An exposed phenylalanine sits in a loop of our target, a (2Fe-2S) ferredoxin domain-containing protein from the Terrabacteria group. The site around it includes a strand edge and a helical surface mixing hydrophobic side chains with arginines.

The target sequence: MDKLEVSICVGSSCHLKGSREVIEEAREQIDRLHLQDKIELKAAFCFGQCGHDGVTFKINDEIIPGITKEKVASLFEDTILPLVK

The starting design, a 74-residue minibinder: GRSWVFILRNSKSGRIYTVEVEFEPHHKEYPDGVFIFAIYDENGNIIDVFIVPAKLIKSEKDARRIAQEYVEQQ

Folding the sequences together gives this model.
């Protein structure tokens, strides 16, 4: 009931490999930061735009585009950690 | 429709996975579209995604077989 829902867009056409890498990195960050009981990591089936150089996250009502695997750690530190209790 | 949700068990480990399958009608390499498979662990967290060209999936049985094959390799 108090888990933060973090959705990763798994748009099909252009960036599936990027989505897989970002999912793996996000799972590693959840493990590193001990967030298993605070975060629910989901896929969103959105028909996203090709041409992004990163993956779109949805966190609460906020849409955050352009997340590459190298940016996932800072997303967790700067955006996600402040939102979890 | 063209979406399915399966709850599947790895026969060796007994672990339970949820597999969501969604049709994507537009794809650069596959003009008939693709199905996107999203794999969740027992806690409801996404662990992997992959696609299958839509022409390879004629029915729910095809999608379930592919999902089960993936789950067995986990």
């Amino acid at each position: 009931m108090d888990k933060l829902e973090v959705s990763i867009c798994v748009g099909s056409s252009c960036h599936l490999k990027g989505s897989r890498e970002v999912i793996e990195e996000a799972r590693e960050q959840i493990d590193r930061l001990h967030l298993q009981d605070k975060i629910e990591l989901k896929a969103a089936f959105c028909f996203g735009q090709c041409g992004h150089d990163g993956v779109t996250f949805k966190i609460n009502d906020e849409i955050i585009p352009g997340i590459t695997k190298e940016k996932v750690a800072s997303l967790f530190e700067d955006t996600i950690l402040p939102l979890v209790k | 429709g063209r979406s399915w949700v399966f709850i599947l068990r790895n026969s060796k480990s007994g672990r339970i996975y949820t597999v969501e399958v969604e049709f994507e009608p537009h794809h650069k390499e596959y003009p008939d579209g693709v199905f996107i498979f999203a794999i969740y662990d027992e806690n409801g967290n996404i662990i992997d995604v992959f696609i299958v060209p839509a022409k390879l999936i004629k029915s729910e049985k095809d999608a379930r077989r592919i999902a089960q094959e993936y789950v067995e390799q986990q």

All structures here were computed, and the binding outcomes are predictions drawn from those models, with nothing measured.

At the start, the binder's second and third strands covered that phenylalanine, Phe45. The following loop ran alongside target Leu41, and the fourth strand faced target Leu16, Arg20, Ile23 and Arg27. Each candidate was made from, and compared with, the best design so far, which I'll call the working design.

The first candidate changed Glu20 to Gly and Phe23 to Ala, and one would expect it to bind far more weakly. In the binder's second strand, Glu20 had rested against target Phe45, while Phe23 only grazed target Phe47. The variant could not be placed reliably on the target. Losing both side chains may have cost packing or strand stability, but neither mutation can be blamed alone.

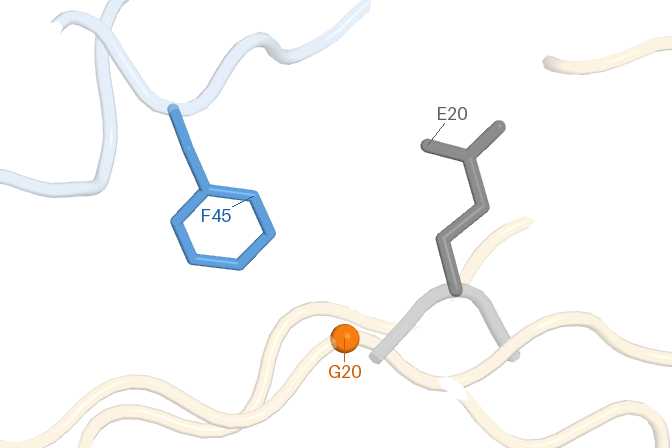
Binder Glu20 to Gly beside target Phe45, with the old side chain in gray, the new in orange and target residues in blue. In every panel, a dashed line is a polar contact in that particular model; the text follows the consensus of the predictions, so the two can differ.

If I had to sum up the prediction for Asp48 to Glu in a word, it'd be worse. Asp48, in the binder's fourth strand, had formed a salt bridge with target Arg20, and with glutamate the complex became uncertain. The charge was unchanged, so the extra methylene may have put the carboxylate in a less useful place.

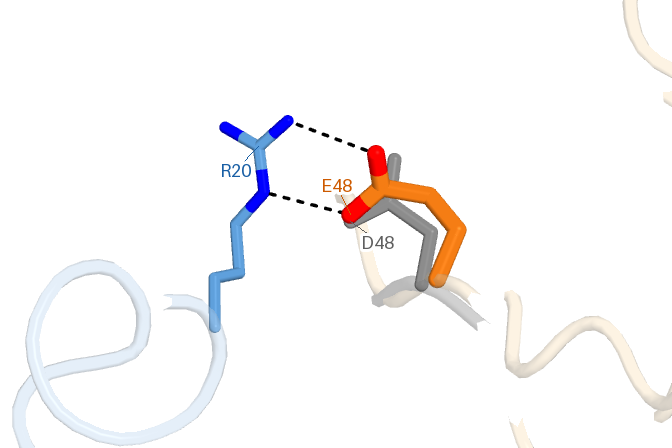
Binder Asp48 to Glu, shown with target Arg20.

Changing Glu24 to Tyr seemingly lowered the predicted affinity. From the second strand, the glutamate had hydrogen-bonded to target Ser12 and leaned on target Phe47. No dependable arrangement emerged for tyrosine, whose rigid ring perhaps could not reproduce the flexible carboxylate's approach to the serine.

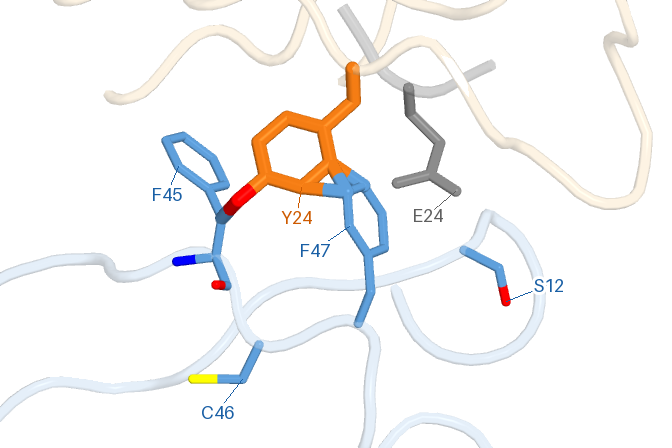
Binder Glu24 to Tyr, near target Ser12, Phe45, Cys46 and Phe47.

With Ile46 changed to Asp, one would expect much weaker binding. This binder loop residue had nestled among target Ile23, Leu41, Lys42 and Ala43, while its backbone hydrogen-bonded to target Arg27 and the backbone of Leu41. The variant's placement was unclear, but pushing a charge into that largely nonpolar patch would probably be costly.

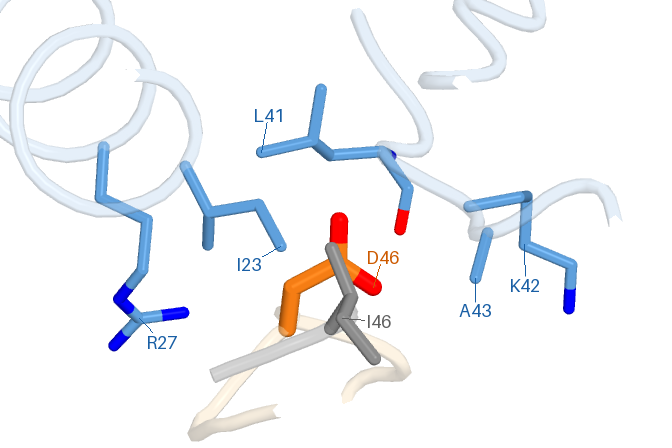
Binder Ile46 to Asp, laid onto the earlier design's pose, with target Ile23, Arg27, Leu41, Lys42 and Ala43.

For Glu22 to Gln together with Ile46 to Val, the prediction in a word was better. Gln22, in the second strand, lay against target Phe45 as glutamate had. Val46 kept the contacts with target Ile23, Leu41 and Lys42 and the backbone pairing with Leu41, but gave up Ala43 and the bond to Arg27. Removing a charge beside an aromatic ring may have helped, or the smaller side chain may have fitted more easily. Both mutations entered the working design.

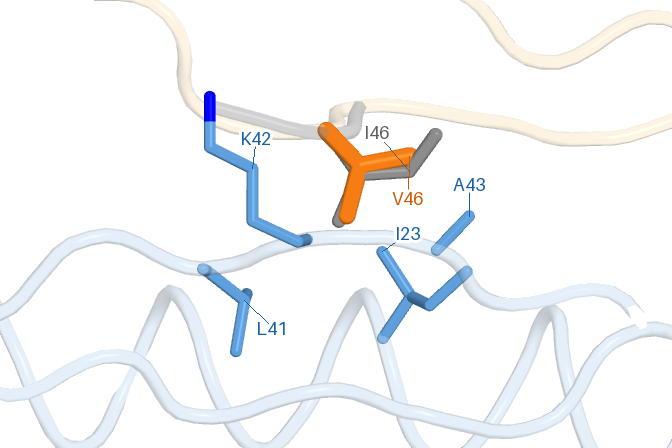
Binder Ile46 to Val, among target Ile23, Leu41, Lys42 and Ala43.

Modeled affinity appeared far lower after Glu20 to Phe. The glutamate had touched target Phe45, and pairing two aromatic rings there sounds attractive, yet no trustworthy complex resulted. This strand position may need a flexible, polar side chain more than additional hydrophobic surface.

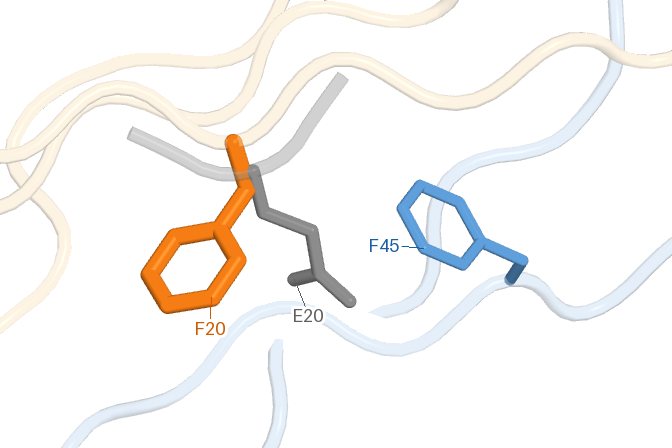
Binder Glu20 to Phe, next to target Phe45.

One would expect the Phe50 to Ile variant to bind about as tightly as the working design. The fourth-strand phenylalanine had only brushed target Leu16, and isoleucine made similarly faint contact with target Arg20. Neither seemed to contribute much to the interface, and Phe50 stayed.

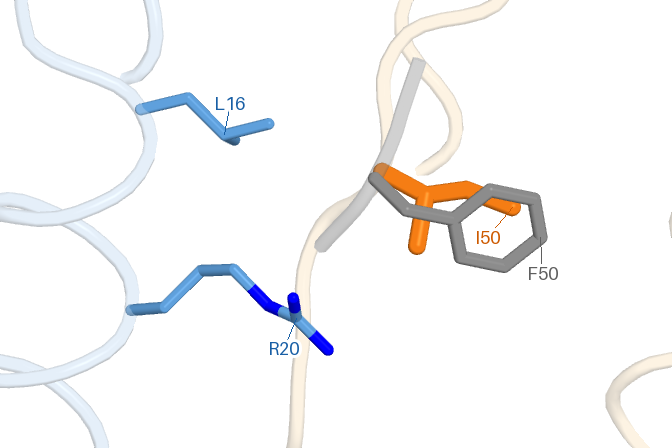
Binder Phe50 to Ile, with target Leu16 and Arg20.

The short verdict on Ala38 to Thr plus Asn45 to Asp was a far worse prediction. Third-strand Ala38 had been just within reach of target Ala43 and Phe45, while loop residue Asn45 had touched target Leu41 and hydrogen-bonded to its backbone. The variant had no convincing bound position. Threonine may have crowded the interface, or aspartate may have fallen short because its side chain cannot donate a hydrogen bond as asparagine's can.

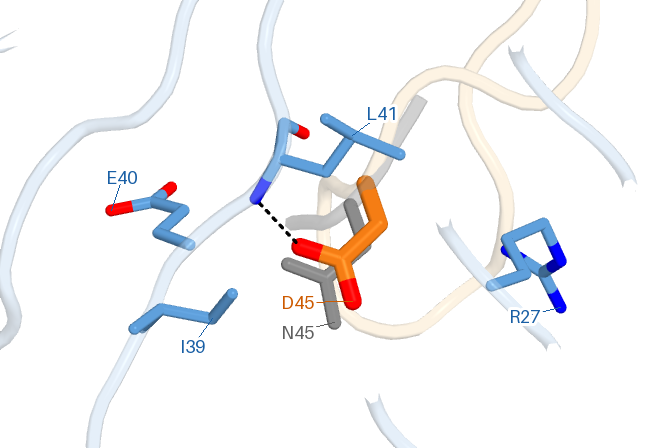
Binder Asn45 to Asp, near target Arg27, Ile39, Glu40 and Leu41.

Combining Gln22 to Val with Asp48 to Gln seemingly reduced the computed affinity. Val22 still met target Phe45, but Gln48 offered target Arg20 a neutral hydrogen bond in place of a salt bridge. Nearby, binder Val46 lost target Ile23, and binder Val49 lost both target Leu16 and its backbone bond to Arg20. The missing charge plausibly loosened this stretch, although the two mutations were not tested separately.

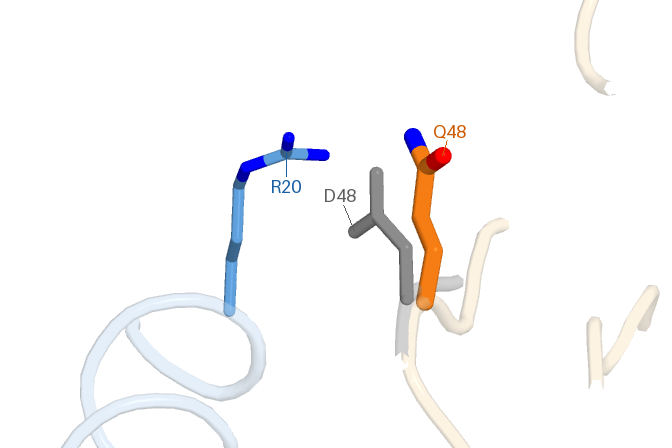
Binder Asp48 to Gln, facing target Arg20.

From Asn45 to Tyr, one would expect weaker binding. Tyrosine stayed against target Leu41, reached target Ile30 and hydrogen-bonded to the backbones of target Gln36 and Ile39. However, asparagine's bond to the Leu41 backbone disappeared. That link to the strand edge may have been worth more than the new contacts.

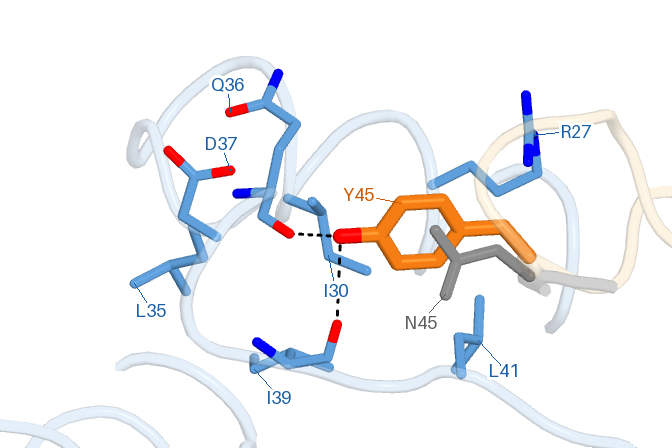
Binder Asn45 to Tyr, with target residues including Ile30, Gln36, Ile39 and Leu41.

My one word for the Glu20 to Ile prediction would be worse. Glutamate had reached target Phe45, whereas isoleucine made no lasting contact with the target. Branched side chains generally suit strands, but this one apparently lacked glutamate's reach or flexibility.

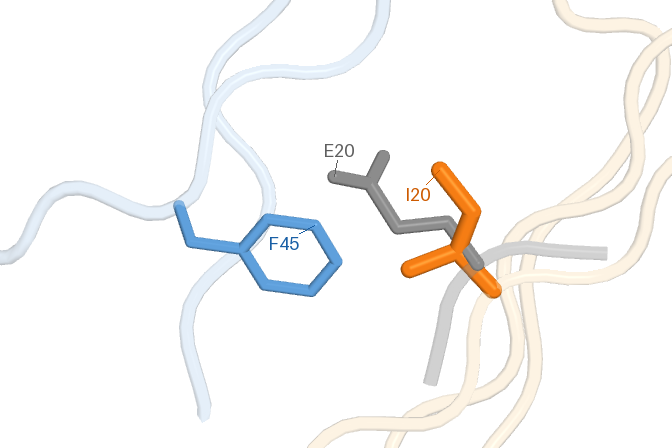
Binder Glu20 to Ile, beside target Phe45.

Ile47 to Val seemed to leave predicted affinity about the same. Both fourth-strand side chains rested on target Arg27, and binder Val46 gained a backbone hydrogen bond to that arginine. Isoleucine's extra carbon looked dispensable, but with no clear benefit from removing it, the working design kept Ile47.

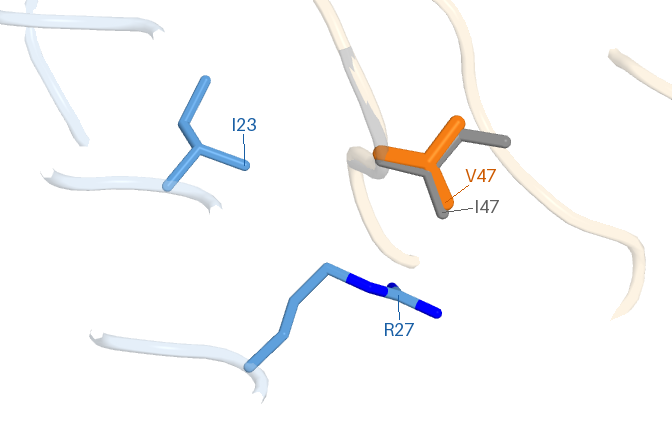
Binder Ile47 to Val, with target Ile23 and Arg27.

One would expect a candidate carrying Asp48 to Glu and Val49 to Gly to bind far more weakly. Asp48 had supplied the salt bridge to target Arg20, while Val49 had contacted target Val10, Leu16 and Ile23 and bonded to Arg20 through its backbone. The modeling settled on no reliable complex. Glutamate had already been unfavorable alone in the starting design, and glycine may have added to the trouble by making the fourth strand too flexible.

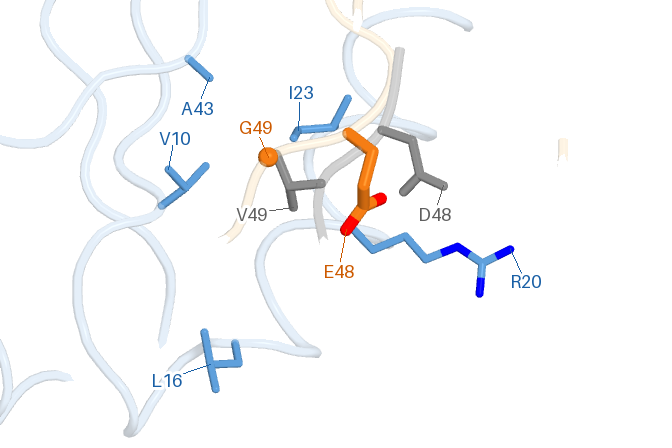
Binder Val49 to Gly and Asp48 to Glu, with target Val10, Leu16, Arg20, Ile23 and Ala43.

His27 to Ser was predicted to be, in a word, better. In this binder loop, histidine had simply rested against target Ser12, whereas serine hydrogen-bonded to it. Binder Glu24 also gained hydrogen bonds to the side chain and backbone of Ser12. The smaller residue probably let these polar groups settle together, and Ser27 joined the working design.

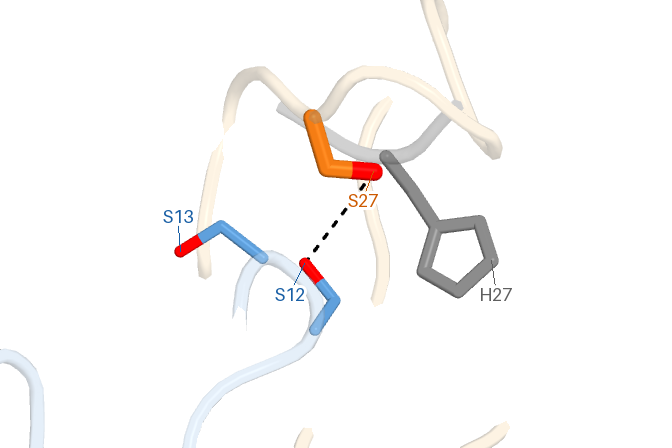
Binder His27 to Ser, near target Ser12 and Ser13.

Val49 to Ala seemingly raised the predicted affinity. Alanine kept the contact with target Val10 and the backbone bond to target Arg20, while letting go of target Leu16 and Ile23. Elsewhere, binder Glu29 picked up Leu16, binder Ile36 gained Val10, binder Ile51 moved from Leu16 to target His15, and binder Asn45 stopped packing against target Leu41. A methyl group may have allowed a better overall fit without glycine's floppiness. Ala49 was carried forward.

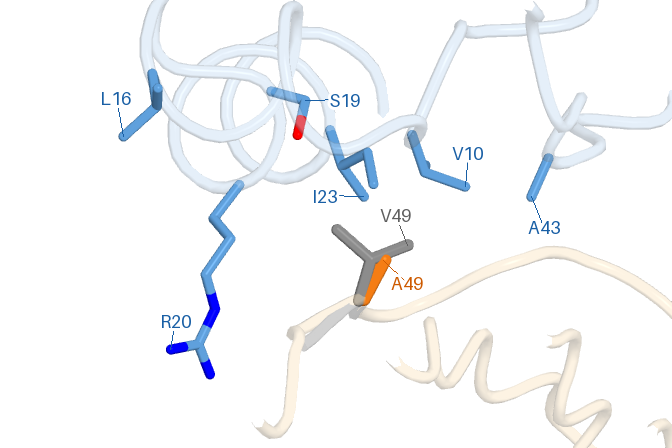
Binder Val49 to Ala, among target Val10, Leu16, Ser19, Arg20, Ile23 and Ala43.

After Lys12 to Arg and Ile51 to Leu, one would expect roughly unchanged binding. Neither residue at binder loop position 12 engaged the target consistently. In the fourth strand, Leu51 traded target His15 for Ser12 and Leu16, while binder Val46 gained target Ala43. It looked like an even exchange, and neither mutation was kept.

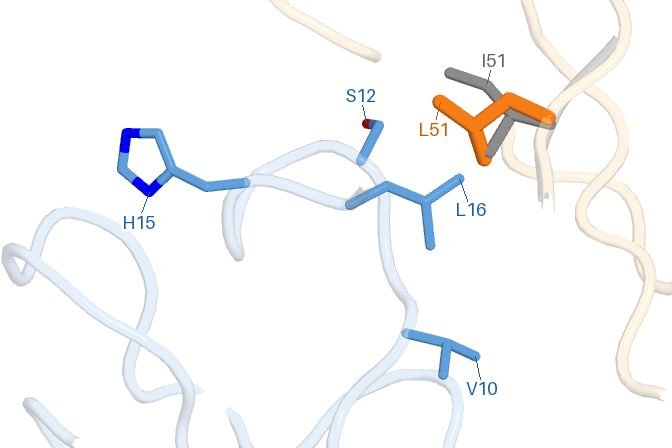
Binder Ile51 to Leu, with target Val10, Ser12, His15 and Leu16.

The best design overall therefore carried Glu22 to Gln, His27 to Ser, Ile46 to Val and Val49 to Ala. It was predicted to be a far better binder than the starting design, and its interface was modeled with confidence.

Its sequence: GRSWVFILRNSKSGRIYTVEVQFEPHSKEYPDGVFIFAIYDENGNVIDAFIVPAKLIKSEKDARRIAQEYVEQQ

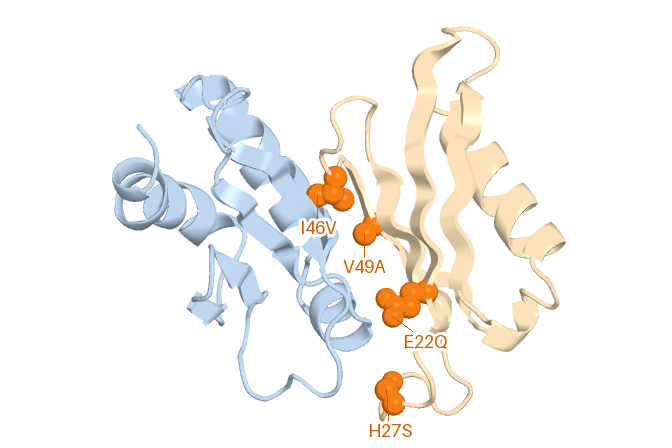
The whole final complex, with the target in pale blue, the binder in pale orange and side chains that differ from the start as orange spheres.

So what does this target want from a binder? Around target Phe45, the predictions favored a mixed cover of hydrophobic Ile36 and the long, polar Glu20 and Gln22. Along the target's strand edge, they favored Asn45 and a nonpolar residue at binder position 46, both hydrogen-bonded to the Leu41 backbone, with binder Tyr40 bonding to the backbone of target Ala43. Gln22 and Val46 earned their places only as a pair.

At target Arg20, the models preferred the short, negatively charged Asp48, next to a small Ala49 that kept its backbone bond to the arginine. At target Ser12, they favored Glu24 as a hydrogen-bond partner, with a small serine nearby at binder position 27. Binder positions 47, 50 and 51 tolerated the hydrophobic swaps that were tried.

The predictions argued against Phe or Ile at binder position 20, tyrosine at 24 or 45, a negative charge at 46 and a longer side chain at 48. Glycine in the strands also deserves caution, though it only ever appeared alongside another mutation.